The target is the CRISPR system Cms protein Csm2 from Syntrophobacterales: MSKQSVKGPLDEHVETFKKELRRLDELTADRLVEIARVVGEDLKVRDIKLNQIRRFLDGVRKVEADLSRRDADFSRVRDKIVLLQPKLAYAAGRHSELRKFAEILEAAVRSGAEKEENFWKLLRFIEGVIAYHRFYGGKES

The starting antibody Fv, numbered sequentially along its heavy (H:) and light (L:) chains, was: VH: EVQLVQSGAEVKKPGESLKISCKASGYSFSDYAIGWVRQMPGKGLEWMGIIDLYLPLIRYSPSFQGQVTISADKSISTAYLQWSSLKASDTAMYYCARGRQFRYDFDYWGQGTLVTVSS VL: DIQMTQSPSSLSASVGDRVTITCQASQDFIGRFNWYQQKPGKAPKLLIYDASNLETGVPSRFSGSGSGTDFTLTISSLQPEDIATYYCQQSDWGLEYTFGQGTKVEIK

Here is the predicted structure of the unmutated complex.
Amino acid sequence: MSKQSVKGPLDEHVETFKKELRRLDELTADRLVEIARVVGEDLKVRDIKLNQIRRFLDGVRKVEADLSRRDADFSRVRDKIVLLQPKLAYAAGRHSELRKFAEILEAAVRSGAEKEENFWKLLRFIEGVIAYHRFYGGKES
Amino acid sequence: EVQLVQSGAEVKKPGESLKISCKASGYSFSDYAIGWVRQMPGKGLEWMGIIDLYLPLIRYSPSFQGQVTISADKSISTAYLQWSSLKASDTAMYYCARGRQFRYDFDYWGQGTLVTVSS
Amino acid sequence: DIQMTQSPSSLSASVGDRVTITCQASQDFIGRFNWYQQKPGKAPKLLIYDASNLETGVPSRFSGSGSGTDFTLTISSLQPEDIATYYCQQSDWGLEYTFGQGTKVEIK
């Protein structure tokens, strides 16, 4: 059954969070985690299941694995980070309740593609979002 | 060198309280998680719960929710597992283990704390 | 909630034998799958992470494979020091962890 548009904790924060996440290198750990908590709660409130973003999550795993190699070259990994954006668009195209999430994550992905330090913060952010989604009672499927 | 050093063996009576410790060294404590795993005599490994020190966040296995309390003191890089009232069925070996980011495994383990609860 | 079922519960094999241990999840999951070795009287030790990657210092006779719900640990040539109980484990993005019941490996 299709859900109607629900109000969630992201509703009044999308533009603020996008601005902050575009500059991951300027974001404190405490603030990063707080934004992740709000996004994770919003996913639960909108009844999003992790399977709905599975292609994106799988892409993130592959990029992390590549960057962890001893001979990793960030410029090569950067291209794979950029390719995470179509996976977000695909998820949001299939599930309209993901549009705000996708806007937030696109800002973070852009920042994560700029340099290696930002990519590690992007991973921490995504992990925090998933952790809090599950903490608030979100489900895989 | 990553090390997790647990407090020593305990002999307790039913109804007593207990808090055992797991002191971490050789890494940035706040960047990882600490999981607790029970092993009853002659039995397999049972995950009890985890404290993620970065988020932070505490999660319990459904079987242990309300049975124990997990906590940490970042200032001394120490995690704790605590009972308010021990039962004889709590007799077991208890391990702490470091949870890695991104790989979601337990890559370093403490030596274990044997807890014996008998009247 | 995901259950992890290992087969067999125990086995006895000769030095040099190929040993295969399987682990089946009750449903598909998003996360990681790992193997641990626990020698008698010792703490568990991480053996394989993310289904197929050997942890540092693990002999090359160990290998892991599988995806989805079906995973396999293989010891290509069993050695005396491989006497242990082996556990599979799934992780739900680091929030929940589930161990299999274990497989005890002995030498004839």
């Amino acid at each position: 059954m299709s859900k109607q548009s629900v109000k969630g904790p992201l509703d009044e924060h999308v533009e603020t969070f996008k601005k902050e996440l575009r500059r991951l290198d300027e974001l404190t750990a405490d603030r990063l985690v707080e934004i992740a908590r709000v996004v994770g709660e919003d996913l639960k409130v909108r009844d999003i299941k992790l399977n709905q973003i599975r292609r994106f999550l799988d892409g993130v795993r592959k990029v992390e694995a590549d960057l962890s190699r001893r001979d990793a070259d960030f410029s090569r990994v950067r291209d794979k980070i950029v390719l995470l954006q179509p996976k977000l668009a695909y998820a949001a195209g299939r599930h309209s309740e993901l549009r705000k999430f996708a806007e937030i994550l696109e800002a973070a992905v852009r920042s994560g593609a700029e340099k290696e330090e930002n990519f590690w913060k992007l991973l921490r952010f995504i992990e925090g979002v998933i952790a809090y989604h599950r903490f608030y009672g979100g489900k895989e499927s | 060198e990553v090390q997790l050093v647990q407090s020593g063996a305990e002999v307790k009576k039913p109804g007593e309280s207990l808090k055992i410790s797991c002191k971490a060294s050789g890494y940035s404590f706040s960047d990882y998680a600490i999981g607790w795993v029970r092993q009853m005599p002659g039995k397999g490994l049972e995950w009890m719960g985890i404290i993620d020190l970065y988020l932070p966040l505490i999660r319990y296995s459904p079987s242990f929710q309300g049975q124990v309390t997990i906590s940490a003191d970042k200032s001394i890089s120490t995690a704790y597992l605590q009972w308010s009232s021990l039962k004889a069925s709590d007799t077991a070996m208890y391990y702490c283990a470091r949870g890695r980011q991104f790989r979601y495994d337990f890559d370093y383990w403490g030596q274990g704390t044997l807890v014996t609860v008998s009247s | 909630d995901i259950q992890m079922t290992q087969s067999p519960s125990s086995l006895s094999a000769s030095v040099g034998d190929r040993v295969t241990i399987t682990c089946q999840a009750s449903q598909d999951f998003i996360g990681r799958f790992n193997w641990y070795q626990q020698k008698p009287g010792k703490a568990p030790k991480l053996l394989i992470y993310d289904a197929s990657n050997l942890e540092t210092g693990v002999p090359s006779r160990f290998s892991g494979s599988g995806s989805g719900t079906d995973f396999t640990l293989t010891i290509s040539s069993l050695q005396p020091e491989d006497i242990a109980t082996y556990y599979c484990q799934q992780s739900d993005w680091g929030l929940e962890y589930t161990f299999g019941q274990g497989t005890k490996v002995e030498i004839k």

Every structure and binding outcome here came from prediction, and nothing was measured.

The first round tried L:L95K. In the starting design, L:Leu95 rested against the target's Ala131 and Arg134 (target residues carry no prefix). With this swap, predicted binding went down. The variant could not be placed reliably on the target, perhaps because lysine put a positive charge beside Arg134 where leucine had offered a nonpolar surface.

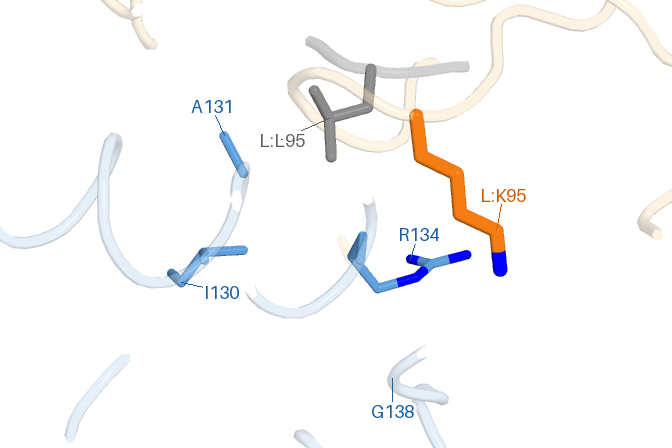
L:L95K overlaid on the earlier pose near Ile130, Ala131 and Arg134, with the old side chain in gray, the new one in orange and target residues in blue. Here and below, any dashes link polar atoms that lie close in one sampled model; a bond that most other predictions lack is treated as absent in the text.

Next came H:L55V + L:R32Y. H:Leu55 made a backbone hydrogen bond to Tyr132, while L:Arg32 formed a salt bridge with Glu64 and lay against the like-charged Arg61. Placed in the baseline, the best design so far, the pair seemed unfavorable to predicted binding. No dependable binding arrangement emerged, and this round alone could not say which swap was responsible.

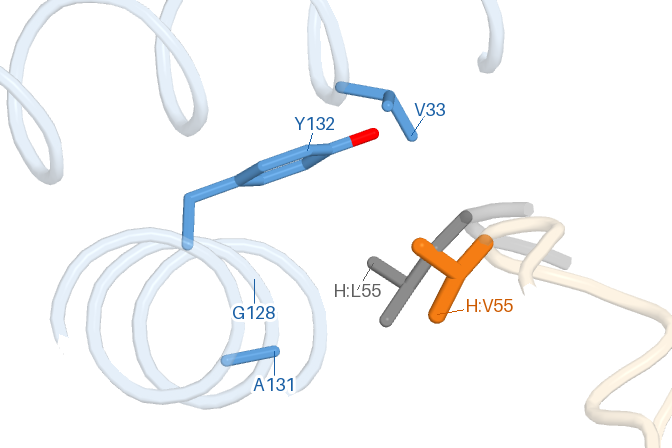
H:L55V with Val33, Gly128, Ala131 and Tyr132.

Round three tested H:F102Q, replacing a CDR-H3 ring that leaned on Glu64, Leu123 and Glu127. The swap weakened modelled binding and left the complex uncertain. Glutamine is smaller and polar, and probably could not cover Leu123 and the carbon stems of the glutamates as phenylalanine had.

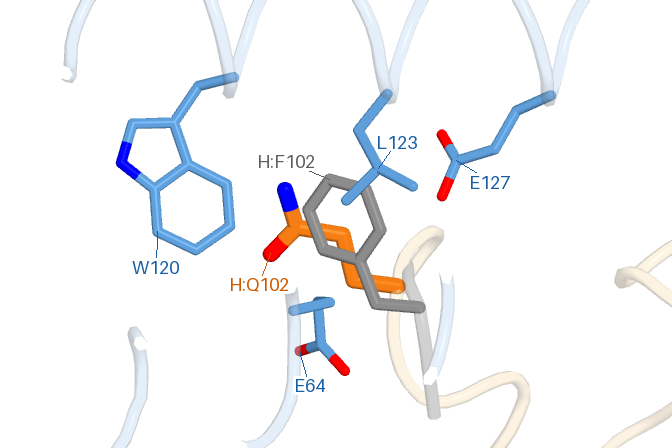
H:F102Q among Glu64, Trp120, Leu123 and Glu127.

L:D28H changed the aspartate that formed a salt bridge with Arg54. It appeared to impair binding in the prediction, which gave no trustworthy placement. Histidine carries no negative charge, so losing that pairing was the likely cost.

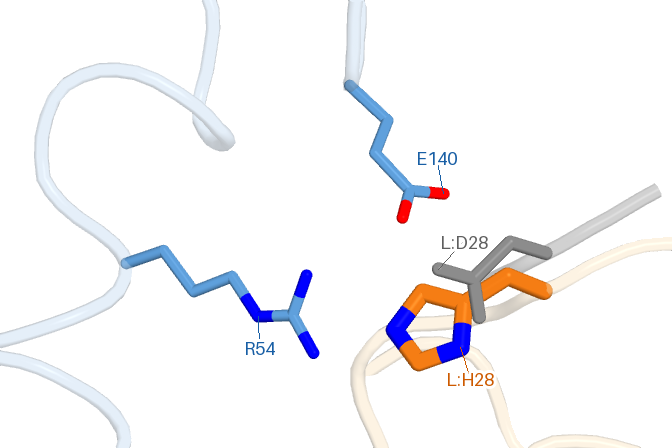
L:D28H near Arg54 and Glu140.

Round five tried L:R32Y alone, again replacing the arginine that paired with Glu64 and pressed against Arg61. Predicted affinity rose sharply, and this became the baseline. L:Tyr32 lay against Arg61, and L:Ile30 gained a backbone hydrogen bond to the same residue. Trading a repelling charge for an aromatic ring, a good partner for arginine, apparently outweighed the lost salt bridge. The result also pointed to H:L55V as the liability in round two.

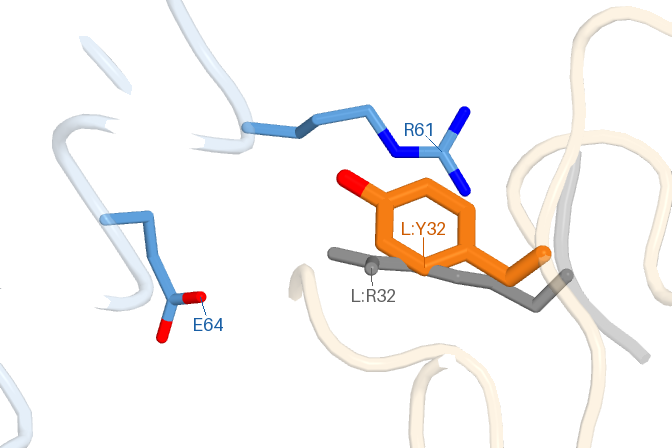
L:R32Y beside Arg61 and Glu64.

H:R103L + L:I30W followed. H:Arg103 had a salt bridge to Glu64 and a hydrogen bond to Ser68. L:Ile30 nestled among Leu50, Asn51, Arg54 and Glu140, with its backbone bonded to Arg61. Predicted binding went down steeply, and the complex was too uncertain to read. Leucine could make neither polar contact, and tryptophan may have been too large for its crowded site, but the effects could not be separated.

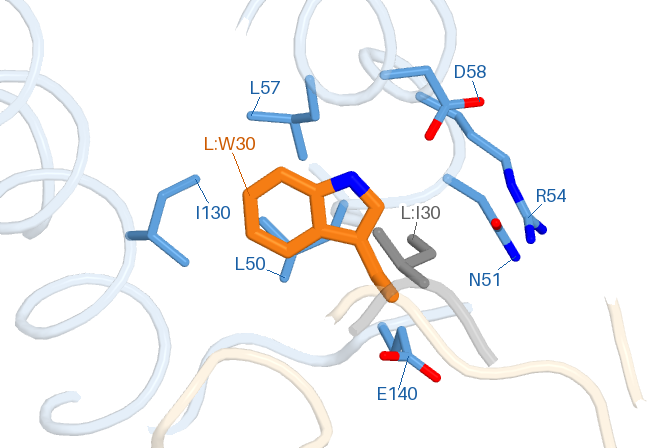
L:I30W overlaid on the earlier pose among Leu50, Asn51, Arg54 and Glu140.

H:R103K made a gentler change to the same partner of Glu64 and Ser68. It seemed inconsequential for predicted binding, and the baseline stayed as it was. Lysine kept both contacts, while H:Phe102 picked up Glu127 and L:Ile30 lost its bond to Arg61. Either long, positive side chain could apparently serve here.

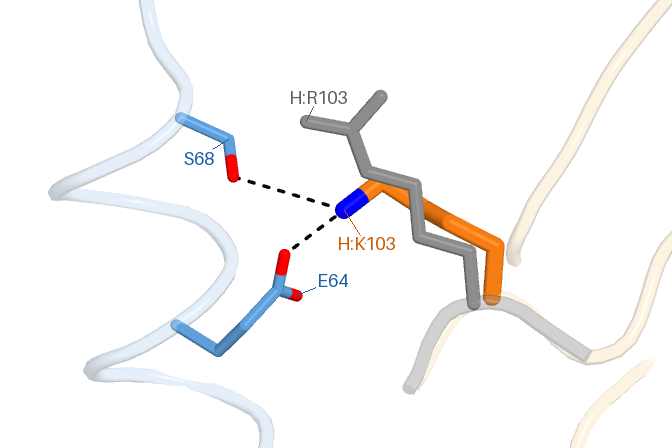
H:R103K with Glu64 and Ser68.

Round eight tried L:D92W, at an aspartate that formed a salt bridge with Arg134 but also sat near the like-charged Glu140. The swap greatly weakened modelled binding, leaving no credible arrangement. Any relief from repulsion was probably outweighed by the lost attraction to Arg134, the added bulk, or both.

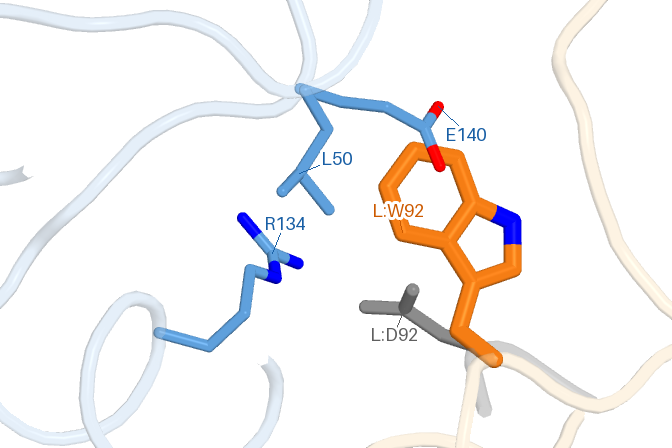
L:D92W overlaid on the earlier pose near Leu50, Arg134 and Glu140.

Then came L:G31Q + L:W93F. L:Gly31 made a backbone hydrogen bond to Arg61, and L:Trp93 covered the target's Leu57 and Ile130. Together the swaps appeared to impair predicted binding severely, and the variant's position was unresolved. Glutamine may have disturbed a loop shape that needed glycine, or the smaller ring may have left the hydrophobic patch partly bare.

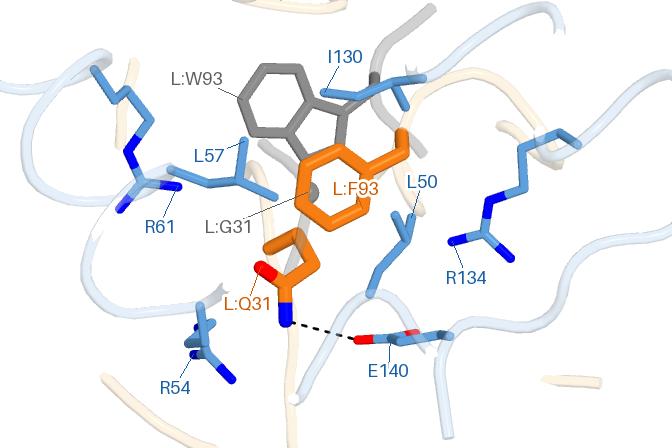
L:G31Q + L:W93F with Arg54, Leu57, Arg61 and Ile130.

Round ten combined H:P56S + H:G99L. H:Pro56 only grazed Tyr132, and H:Gly99 had no consistent contact with the target. Computed affinity rose, and both swaps joined the baseline.

Neither new residue touched the target more than its predecessor. Elsewhere, H:Leu55 settled against Val33 and Gly128, and H:Arg59 against Arg134. L:Ile30 lost its contacts with Asn51 and Arg61, and L:Asp92 lost its salt bridge. The benefit may have come indirectly from reshaped heavy-chain loops, though neither swap could be credited alone.

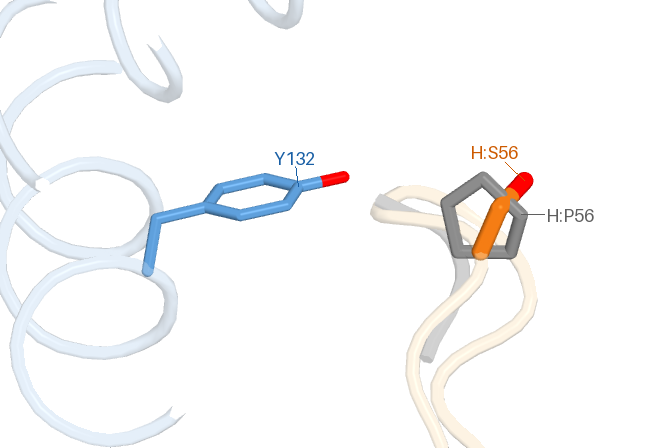
H:P56S next to Tyr132.

H:L55W + H:R103Q came next. H:Leu55 now touched Val33 and Gly128 and kept its backbone bond to Tyr132, while H:Arg103 still held Glu64 and Ser68. Predicted binding went down. Tryptophan spread onto Ala36, Arg124 and Glu127, hydrogen bonding to the last, but neighboring H:Tyr54 lost Ala29 and Val33. Glutamine kept only a hydrogen bond to Glu64. The larger ring's reach seemingly did not repay a displaced neighbor and a lost salt bridge.

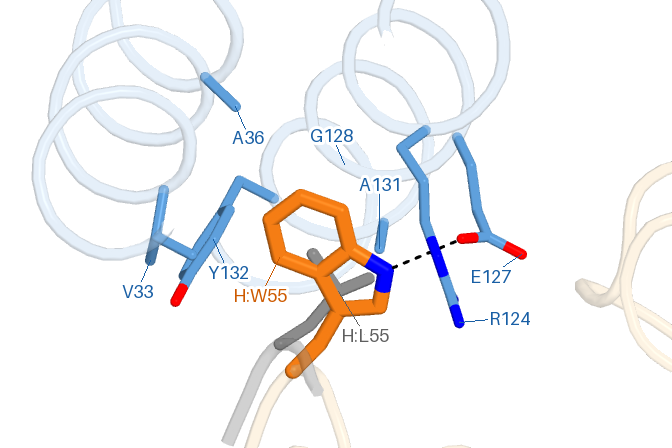
H:L55W amid Val33, Ala36, Arg124, Glu127, Gly128 and Tyr132.

Round twelve tested H:Y54V + H:L57M. H:Tyr54 lay across Ala29, Val33 and Arg124, and H:Leu57 across Ala131, Tyr132 and Phe135. The pair seemed strongly unfavorable to modelled binding. Valine reached only Arg124, and methionine missed Phe135. H:Leu55 also lost Val33, and H:Asp31 lost its backbone bond to Arg124. Thinner coverage of this largely nonpolar surface was the likely cause.

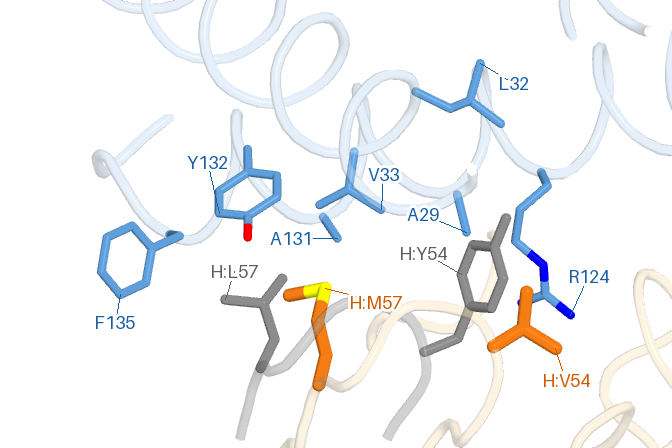
H:Y54V + H:L57M with Ala29, Val33, Arg124, Ala131, Tyr132 and Phe135.

H:R103L + L:Y32G changed both the arginine that bound Glu64 and Ser68 and the tyrosine that lay against Arg61, by now also hydrogen bonded to Glu64. The combination weakened predicted binding considerably. Leucine merely rested on Glu64, and glycine scarcely reached Arg61. H:Arg59 and L:Ile30 also slipped off Arg134 and Leu57, respectively. Removing a charge and a ring together probably left the Arg61 and Glu64 region poorly held.

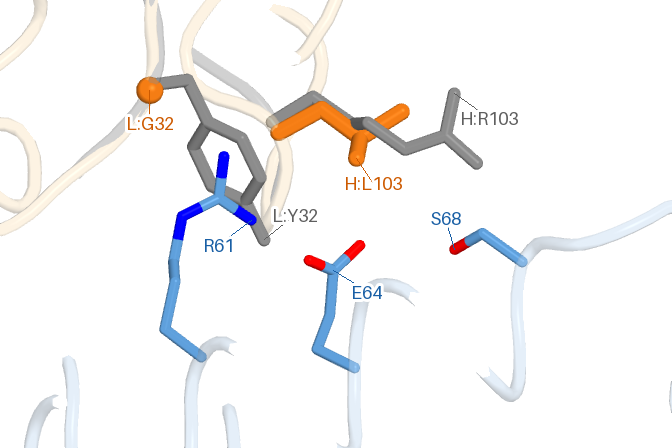
H:R103L + L:Y32G near Arg61, Glu64 and Ser68.

Round fourteen paired H:Q101R + H:R103K. H:Gln101 leaned on Arg124, and H:Arg103 engaged Glu64 and Ser68. The swaps appeared to improve predicted binding, and both were carried forward.

H:Arg101 stayed against Arg124 despite their like charges, and H:Lys103 kept the salt bridge but not the Ser68 bond. H:Leu55 gained Glu127 and L:Ile30 regained Asn51, while a few light-chain contacts, including that of L:Tyr32 with Glu64, disappeared. H:R103K had been neutral on an earlier baseline, which hinted at a role for H:Q101R without isolating it. The contacts did not clearly explain the gain.

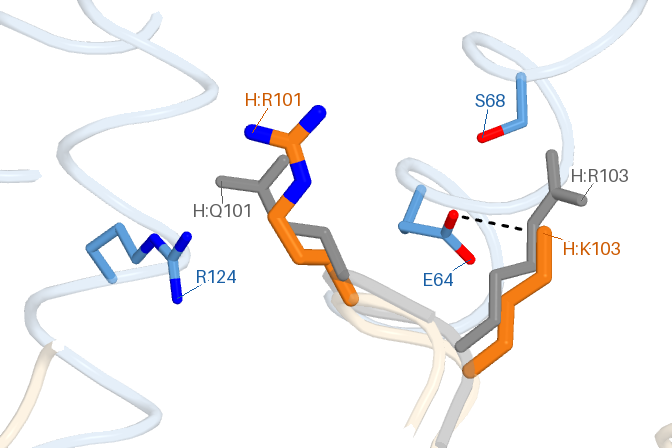
H:Q101R + H:R103K with Glu64, Ser68 and Arg124.

In H:Y104R + L:F29L, the outgoing tyrosine hydrogen bonded to Glu127, and the phenylalanine bonded to Arg54 through its backbone. Computed affinity fell. H:Arg104 formed a salt bridge with Glu127 and L:Leu29 kept the backbone bond, but H:Leu57 lost Phe135 and H:Arg59 no longer rested on Arg134. Removing the rings may have shifted the loops enough to outweigh the new charge pair.

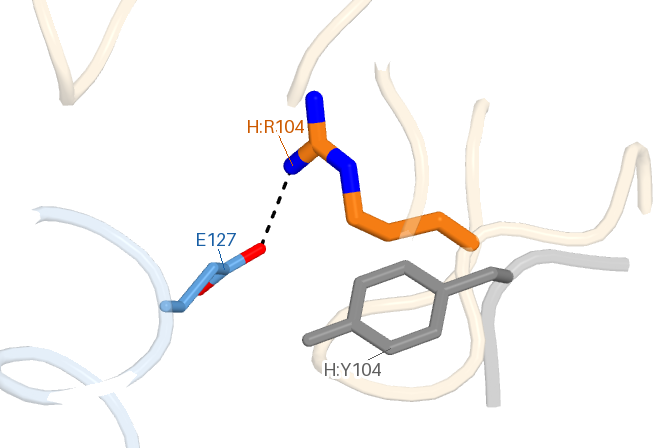
H:Y104R beside Glu127.

Round sixteen tried H:Y54F + H:Y104R, replacing the tyrosine on Ala29, Val33 and Arg124 and the one bonded to Glu127. Predicted binding went down sharply. H:Phe54 kept the same partners, but H:Arg104 this time turned to Glu64 and Ser68. H:Leu55 lost Glu127, H:Arg101 lost Arg124, and L:Ile30 lost its backbone bond to Arg61, although the light chain gained contacts with Leu57 and Ile126. Arginine may have unsettled CDR-H3, but the missing hydroxyl at H:54 could also have mattered.

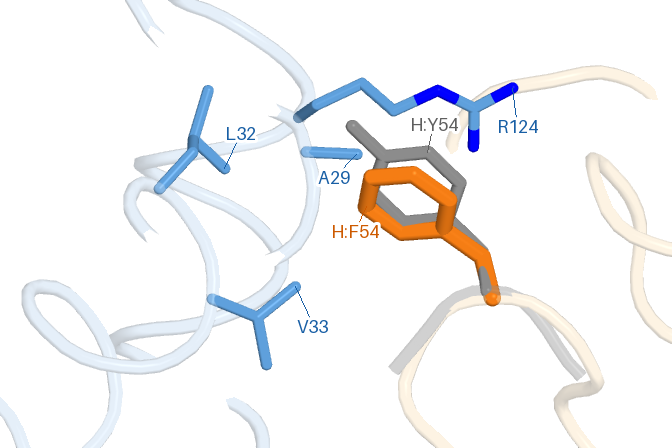
H:Y54F against Ala29, Leu32, Val33 and Arg124.

H:Y54F + H:K103G altered that same tyrosine on Ala29, Val33 and Arg124, along with the lysine paired with Glu64. It seemed highly unfavorable to modelled binding. Phenylalanine kept its partners and added Leu32, whereas glycine hardly met Glu64. Contacts from H:Leu55 to Glu127, H:Arg59 to Arg134 and L:Phe29 to Arg54 also vanished. The lost salt bridge was a plausible cause, though H:Y54F, never tested alone, could not be cleared.

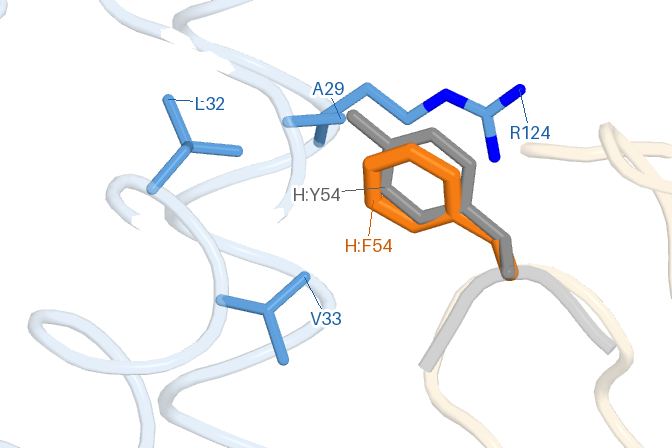
H:Y54F with Ala29, Leu32, Val33 and Arg124.

The best design overall came from round fourteen and carried H:P56S + H:G99L + H:Q101R + H:R103K + L:R32Y. It had a confidently modelled interface and was predicted to bind far better than the start.

Its sequence was: VH: EVQLVQSGAEVKKPGESLKISCKASGYSFSDYAIGWVRQMPGKGLEWMGIIDLYLSLIRYSPSFQGQVTISADKSISTAYLQWSSLKASDTAMYYCARLRRFKYDFDYWGQGTLVTVSS VL: DIQMTQSPSSLSASVGDRVTITCQASQDFIGYFNWYQQKPGKAPKLLIYDASNLETGVPSRFSGSGSGTDFTLTISSLQPEDIATYYCQQSDWGLEYTFGQGTKVEIK

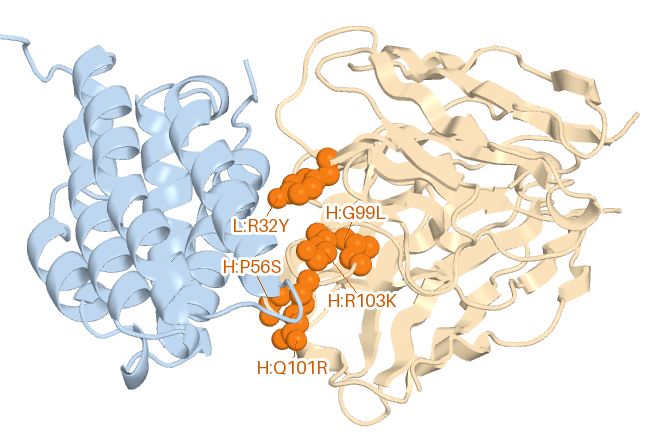
The whole final complex, with the target in pale blue, the binder in pale orange and side chains that differ from the start as orange spheres.

Against this largely helical face of Csm2, the predictions favored matching each charged patch separately. That meant aspartates at L:28 and L:92 for Arg54 and Arg134, and lysine or arginine at H:103 for Glu64. Beside Arg61, tyrosine at L:32 in place of arginine gave the clearest single gain.

They also favored well-fitted nonpolar side chains, most directly phenylalanine at H:102 over Leu123 and leucine at L:95 by Ala131. Paired swaps gave less direct support for keeping H:Tyr54, H:Leu55 and H:Leu57 along the surface from Ala29 to Phe135, L:Trp93 over Leu57 and Ile130, L:Ile30 and L:Gly31 by Arg54 and Arg61, and H:Tyr104 at Glu127. The heavy-chain changes at 56, 99 and 101 were favored only in the pairs tested.

The predictions argued against polar replacements at the nonpolar contacts, removing the charge at H:103, and forcing tryptophan into H:55, L:30 or L:92. An extra contact or salt bridge was no guarantee of better predicted binding when other parts of the interface gave way.